The target is an SLH domain-containing protein from Paenibacillus.

Target sequence: MNGYADGSFKPNATITRAEMVTMISRVMNLSVLSTGARASYSDVSSGHWAADAIEQASSAKLIQGISASSFAPDRKAARAEAVTLILRALESDSKIKAMIEGL

Starting 75-residue minibinder: DEEEEEEEEEEEMIEKFKELIKKLVKRFKHKKKFQAFLKKLEKVYEKIENGELTFGDLKEIMKVLLDIFMLMMND

The two are predicted to dock like this:
């Protein structure tokens, strides 16, 4: 992530759903949760720069498209979407889920 | 139809997140080592329902949640 060095980015810039999923996948290593590509979105070709991250998160049921065939990768992400994706990823670990439930 | 179900589940997950924050604050508010993380978590709580996600928001959310999880695992 050399392009994300401090001071070289605008932290107040909005991000797209594709950007959100890609950044989360880098930090949380979503490939470990993936069961393989299970969703095929007509607006996300296999050559799309975020295709791997989108397929990983979708196959793990951490995020859904806006329909069975459309992901809307260029739509602006909402804060609620990020929280939902991260919480689903955290709860997929049985130790973390048990710790959260024990609170 | 699927978008409606996801929106309902997102609302449920947001409420779970808010309850998690409340429980963390209640449990750890007297522990000095958690004070900085609890303040950051409260700021995330205030932002969560409004507006589009920014690059800074995403970094803050991920860092706070991962840091708290690591502290809980090592406590």
């Amino acid at each position: 992530m050399n392009g994300y060095a401090d001071g070289s980015f605008k932290p107040n810039a909005t991000i797209t759903r594709a950007e959100m999923v890609t950044m989360i996948s880098r930090v949380m290593n979503l490939s470990v949760l993936s069961t393989g590509a299970r969703a095929s979105y007509s607006d996300v070709s296999s050559g799309h720069w975020a295709a791997d991250a989108i397929e990983q998160a979708s196959s793990a049921k951490l995020i859904q498209g806006i329909s069975a065939s459309s992901f809307a990768p260029d739509r602006k992400a909402a804060r609620a979407e990020a929280v939902t994706l991260i919480l689903r990823a955290l709860e997929s670990d049985s130790k973390i889920k048990a710790m959260i439930e024990g609170l | 139809d699927e978008e409606e179900e996801e929106e309902e589940e997102e609302e449920e997950m947001i409420e779970k997140f808010k309850e998690l924050i409340k429980k963390l604050v209640k449990r750890f508010k007297h522990k000095k080592k958690f004070q900085a993380f609890l303040k950051k978590l409260e700021k995330v709580y205030e932002k969560i329902e409004n507006g589009e996600l920014t690059f800074g928001d995403l970094k803050e959310i991920m860092k706070v949640l991962l840091d708290i999880f690591m502290l809980m695992m090592n406590d």

All structures and binding effects described here are computed, not measured.

The first variant changes binder Phe17 to Met and Phe69 to Gln. Phe17 rests on target Val83 and Leu87, and Phe69 on target Ile96 and Met99. Predicted binding is about the same, so the starting design stays. Both replacements keep those partners and Gln69 also reaches target Lys95, though the binder shifts position.

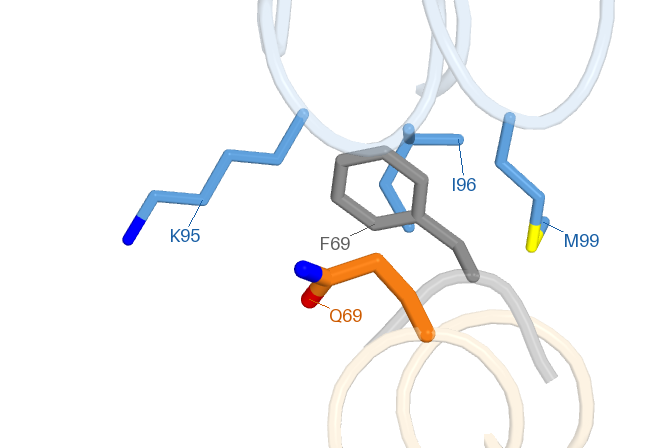
Phe69 to Gln beside target Lys95, Ile96 and Met99, with the old binder overlaid on the new pose (old side chain gray, new orange, target blue). Each close-up shows one of several predicted models, with close polar atoms joined by dashes; the text goes by what most predictions agree on, which may be fewer bonds.

Next come binder Ile48 to Asp and Met73 to Trp, at residues touching target Val83 and Met99, respectively. The modelled interface deteriorates. Asp48 only grazes target Arg79, and Trp73 finds no stable partner. Giving up hydrophobic packing may be the cost, but the mutations cannot be separated.

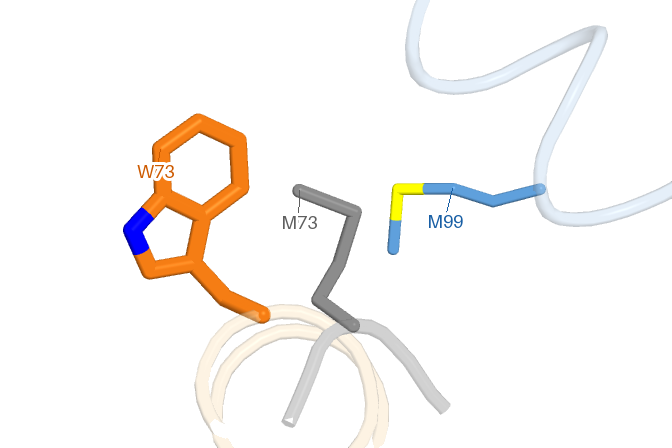
Met73 to Trp, shown with target Met99.

Binder Phe55 to Tyr is paired with Lys63 to Ile. Phe55 lies against target Pro11, Ile15 and Met23, while Lys63 has no steady contact. The variant outperforms in silico and becomes the best design so far. Tyr55 packs against target Phe9 and Met23 and retains the backbone hydrogen bond to target Ala13; Ile63 makes no lasting contact either. The new aromatic pairing may help, though it is not tested alone.

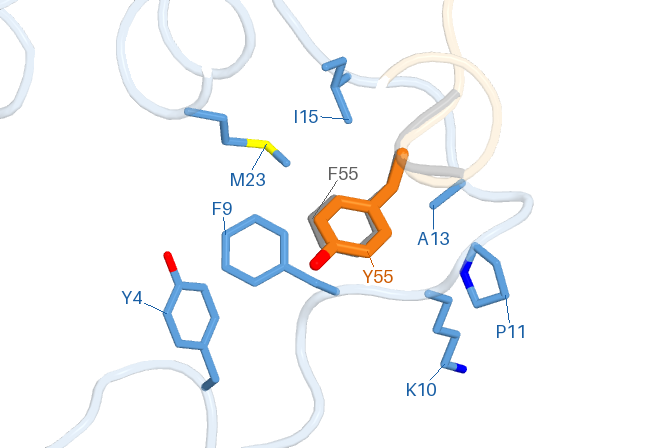
Phe55 to Tyr among target Phe9, Pro11, Ala13, Ile15 and Met23.

Binder Phe17 to Met returns, now with Leu53 to Val. Phe17 here touches target Val83. Leu53, in a binder loop, makes backbone hydrogen bonds to target Ile15 and Ala77 and packs among residues including Met20, Arg79 and Ala82. The result is a large predicted gain, and both mutations carry forward. Met17 spans target Val83, Ile86 and Leu87. Val53 keeps the Ile15 bond and packs on Ile15, Arg79 and Ala82, while binder Leu58 gains target Met20. A smaller loop residue and a flexible methionine may together let the helices seat better.

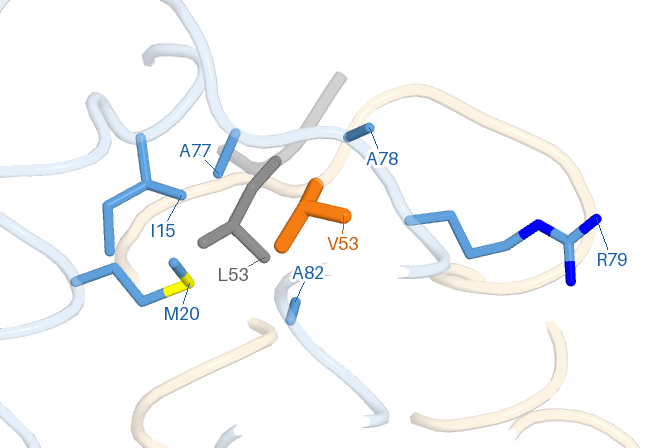
Leu53 to Val, with target Ile15, Met20, Ala77, Ala78, Arg79 and Ala82.

The next variant takes binder Ile14 to Leu and Lys16 to Arg. Ile14 touches target Ala80; Lys16 leans on target Leu87 and forms a salt bridge with Glu91. It is predicted to bind far worse. Leu14 and Arg16 merely brush target Val83 and Leu87, respectively, and binder Val53 loses its hold on target Ile15. Even conservative mutations can apparently unseat a distant loop.

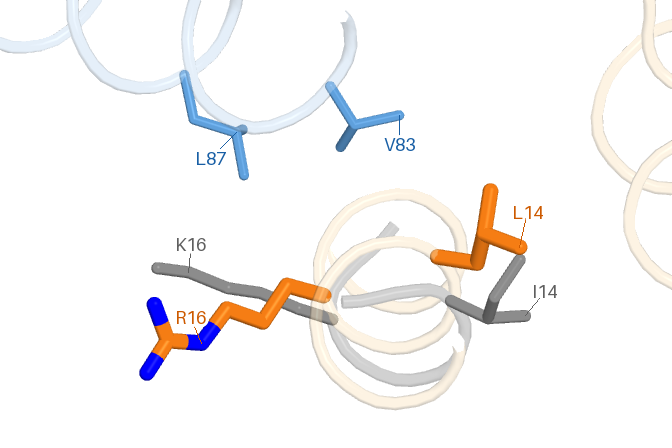
Ile14 to Leu and Lys16 to Arg near target Val83 and Leu87, with the old binder overlaid on the new pose.

Binder Lys16 to Arg is then combined with Gly56 to Ser, where glycine makes a backbone hydrogen bond to target Pro11. The modelled interface holds level, and neither is kept. Arg16 preserves the salt bridge to target Glu91, so arginine alone is unlikely to explain the previous loss. Ser56 adds a hydrogen bond to Pro11 while binder Thr54 loses its own, perhaps an even trade.

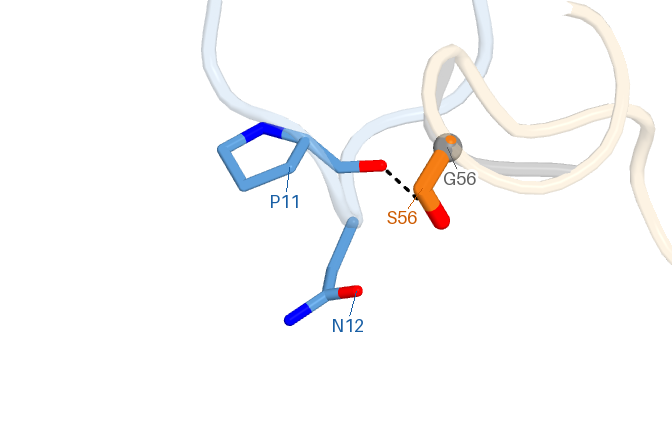
Gly56 to Ser beside target Pro11 and Asn12.

Binder Arg27 to Phe, Val53 to Gln and Leu65 to Ile come together. Arg27 skims target Gly102 and Leu103, Val53 holds target Ile15, and Leu65 touches target Leu90. This variant underperforms badly in silico, with no reliable placement on the target. A longer, polar residue may fit poorly at position 53, but any of the mutations could be responsible.

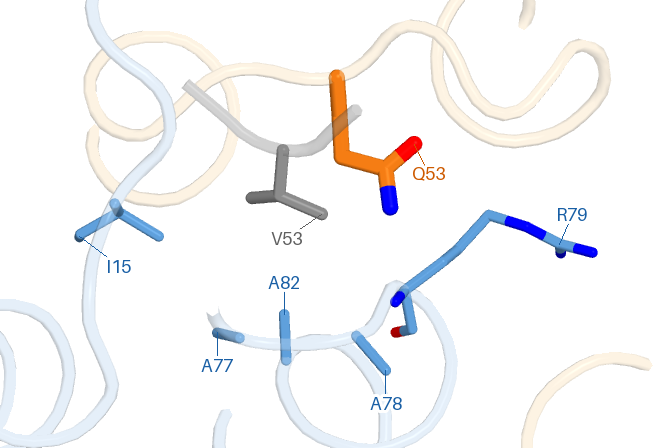
Val53 to Gln near target Ile15, Arg79 and Ala82, with the variant overlaid on the earlier design's pose.

Another variant changes binder Ile14 to Ser, Glu52 to Pro and Phe69 to Tyr. Ile14 contacts target Ala80, Glu52 hydrogen-bonds to target Thr14, and Phe69 sits among target Leu90, Ile96, Met99 and Ile100. The predicted loss is large, and the binding geometry is too uncertain to read contacts from. Proline could distort the loop, or the added hydroxyls could be awkward to bury.

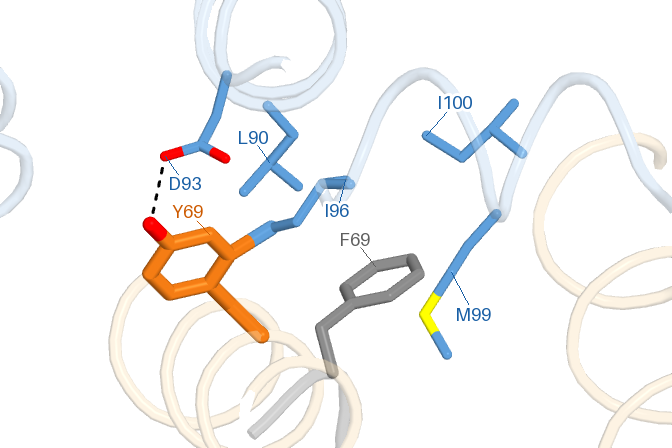
Phe69 to Tyr, with target Leu90, Asp93, Ile96, Met99 and Ile100.

Binder Met13 to Ser and Glu52 to Lys alter residues that touch target Thr84 and Leu87, and target Thr14, respectively. Predicted binding barely moves, so the best design so far stands. Ser13 hydrogen-bonds to Thr84, and Lys52 to the backbone of target Asn12. These polar contacts may offset the lost packing.

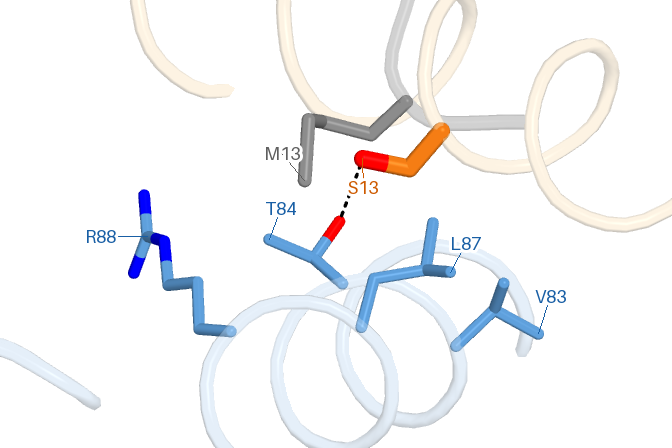
Met13 to Ser beside target Val83, Thr84, Leu87 and Arg88.

Binder Ile14 to Leu is tried with Leu24 to Met and Val53 to Ala. The old residues touch target Ala80, Leu103 and the Ile15 site, respectively. The modelled interface deteriorates sharply. Met24 still reaches Leu103, but Leu14 hardly meets target Val83 and Ala53 has no stable contact. Alanine may be too small to anchor the loop, although the loop also let go in the earlier Leu14 variant.

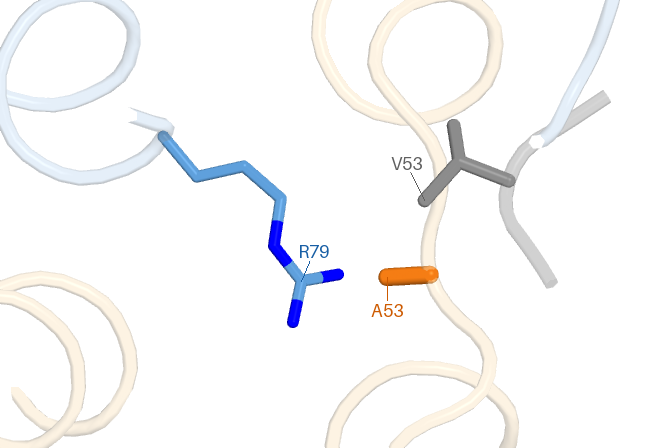
Val53 to Ala near target Arg79, with the old binder overlaid on the new pose.

Next are binder Glu12 to Ala, Asn50 to Gln and Ile61 to Leu. Only Ile61 touches the target, lightly, at Ile86. The variant is predicted to bind better and becomes the best design so far. Leu61 now packs properly against Ile86, Gln50 grazes target Arg79, and Ala12 has no steady partner. Leucine's shape may fit better, and all the replacements favor helices, so the credit could be shared.

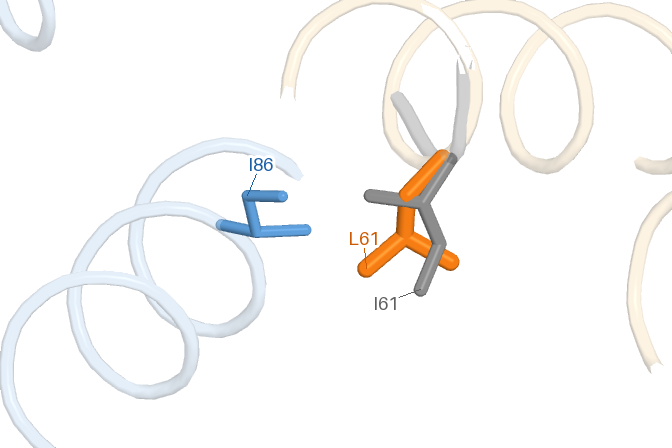
Ile61 to Leu beside target Ile86.

Binder Glu4 to Ser accompanies Ile48 to Val. Glu4 has no steady contact, while Ile48 packs on target Arg79 and hydrogen-bonds to it through the backbone. The variant performs about equally in silico and is not kept. Ser4 also lacks a partner, Val48 only skims Arg79, and binder Gly51 loses its bond there, suggesting these Arg79 contacts are dispensable.

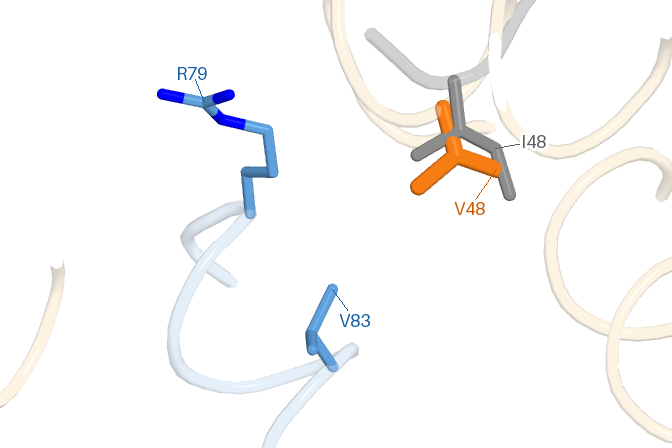
Ile48 to Val, with target Arg79 and Val83.

Binder Ile14 to Leu appears again, with Met73 to Ala. Ile14 touches target Ala80, and Met73 target Lys95 and Met99. There is no clear predicted change, and neither mutation carries forward. Leu14 now packs on target Arg79, Ala80 and Val83, and Ala73 retains Met99. Leucine's effect at position 14 therefore seems to depend on the surrounding sequence.

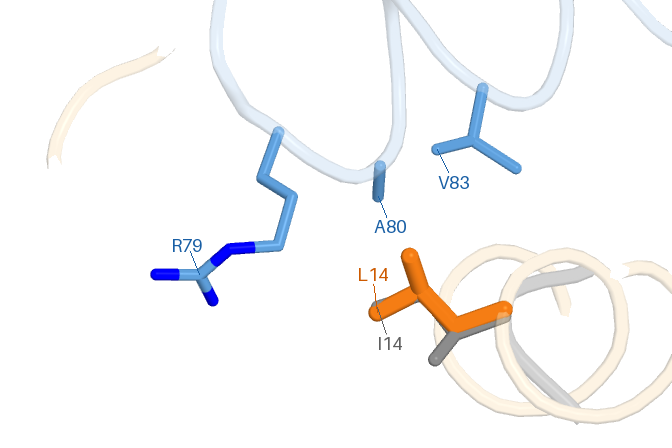
Ile14 to Leu among target Arg79, Ala80 and Val83.

Binder Glu10 to Met, Ile48 to Val and Met62 to Phe follow. Glu10 touches target Ala80, Ile48 target Arg79, and Met62 target Ile24, Val27, Met28, Ile86 and Leu90. The modelled interface is comparable, leaving the best design so far in place. Met10 adds target Glu81, Val48 loosens from Arg79, and Phe62 adds target Ala89. The pocket seems to accept a ring without evident benefit.

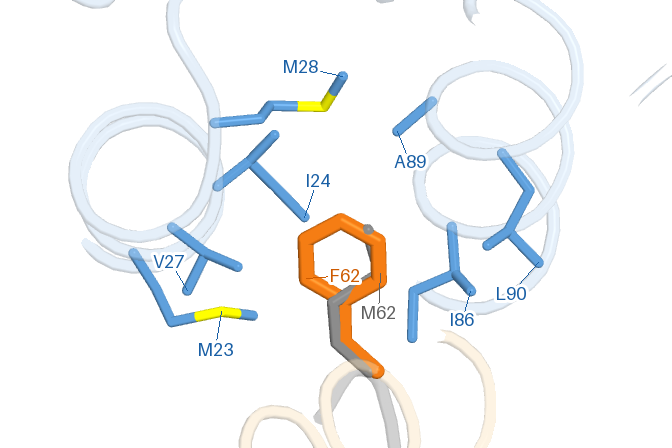
Met62 to Phe among target Met23, Ile24, Val27, Met28, Ile86, Ala89 and Leu90.

Binder Leu20 to Gly is combined with Leu58 to Ile. Leu20 rests on target Ile100, and Leu58 nestles among target Ile15, Met20, Met23, Ala82 and Ile86. A large predicted loss follows, with no dependable pose. Glycine removes packing and can destabilize a helix, while isoleucine branches closer to the backbone and may not fit; either could contribute.

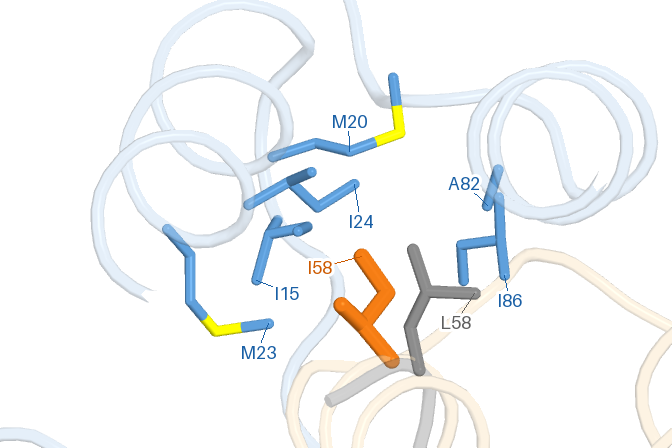
Leu58 to Ile among target Ile15, Met20, Met23, Ile24, Ala82 and Ile86.

Binder Glu49 to Asn and Leu61 to Glu alter a residue whose backbone hydrogen-bonds to target Arg79 and one that packs on target Ile86. The variant is predicted to bind much worse. Both replacements barely reach those partners, and binder Glu52 and Leu58 lose target Thr14's hydrogen bond and Ala82's packing, respectively. A charge against hydrophobic Ile86 is a plausible cause, though it is not isolated.

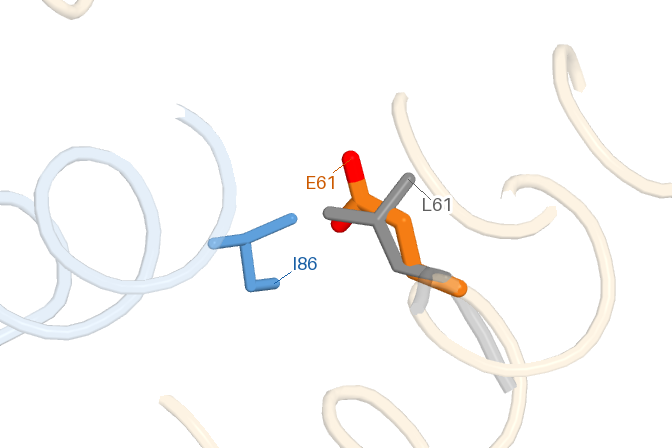
Leu61 to Glu beside target Ile86.

The best design overall carries Glu12 to Ala, Phe17 to Met, Asn50 to Gln, Leu53 to Val, Phe55 to Tyr, Ile61 to Leu and Lys63 to Ile. It far outperforms the start in silico, with a confidently modelled interface.

Final sequence: DEEEEEEEEEEAMIEKMKELIKKLVKRFKHKKKFQAFLKKLEKVYEKIEQGEVTYGDLKELMIVLLDIFMLMMND

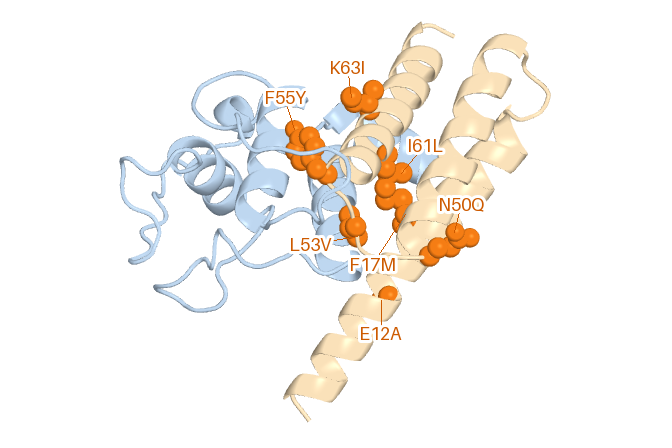
The final complex, with the target pale blue, the binder pale orange and side chains that differ from the start as orange spheres.

The predictions favor a binder that covers this target's hydrophobic helices and pairs backbones with its loop from Pro11 to Ile15. In the binder, that means a compact hydrophobic residue such as Val at 53, an aromatic such as Tyr at 55, and Leu at 58 and 61 toward target Met20, Met23 and Ile86. Binder Met17 covers target Val83 to Leu87, Met or Phe suits position 62, and binder Leu20, Leu65 and Phe69 cover the patch from target Leu90 to Ile100. A positive residue at binder position 16 pairs with target Glu91, while positions 13 and 73 appear to tolerate small side chains.

The predictions disfavor variants with acidic residues at binder positions 48 or 61, Ala or Gln at 53, Pro at 52, or Gly at 20, and Leu at 14 is unreliable. Each was tested alongside other mutations, so these are cautions rather than firm rules.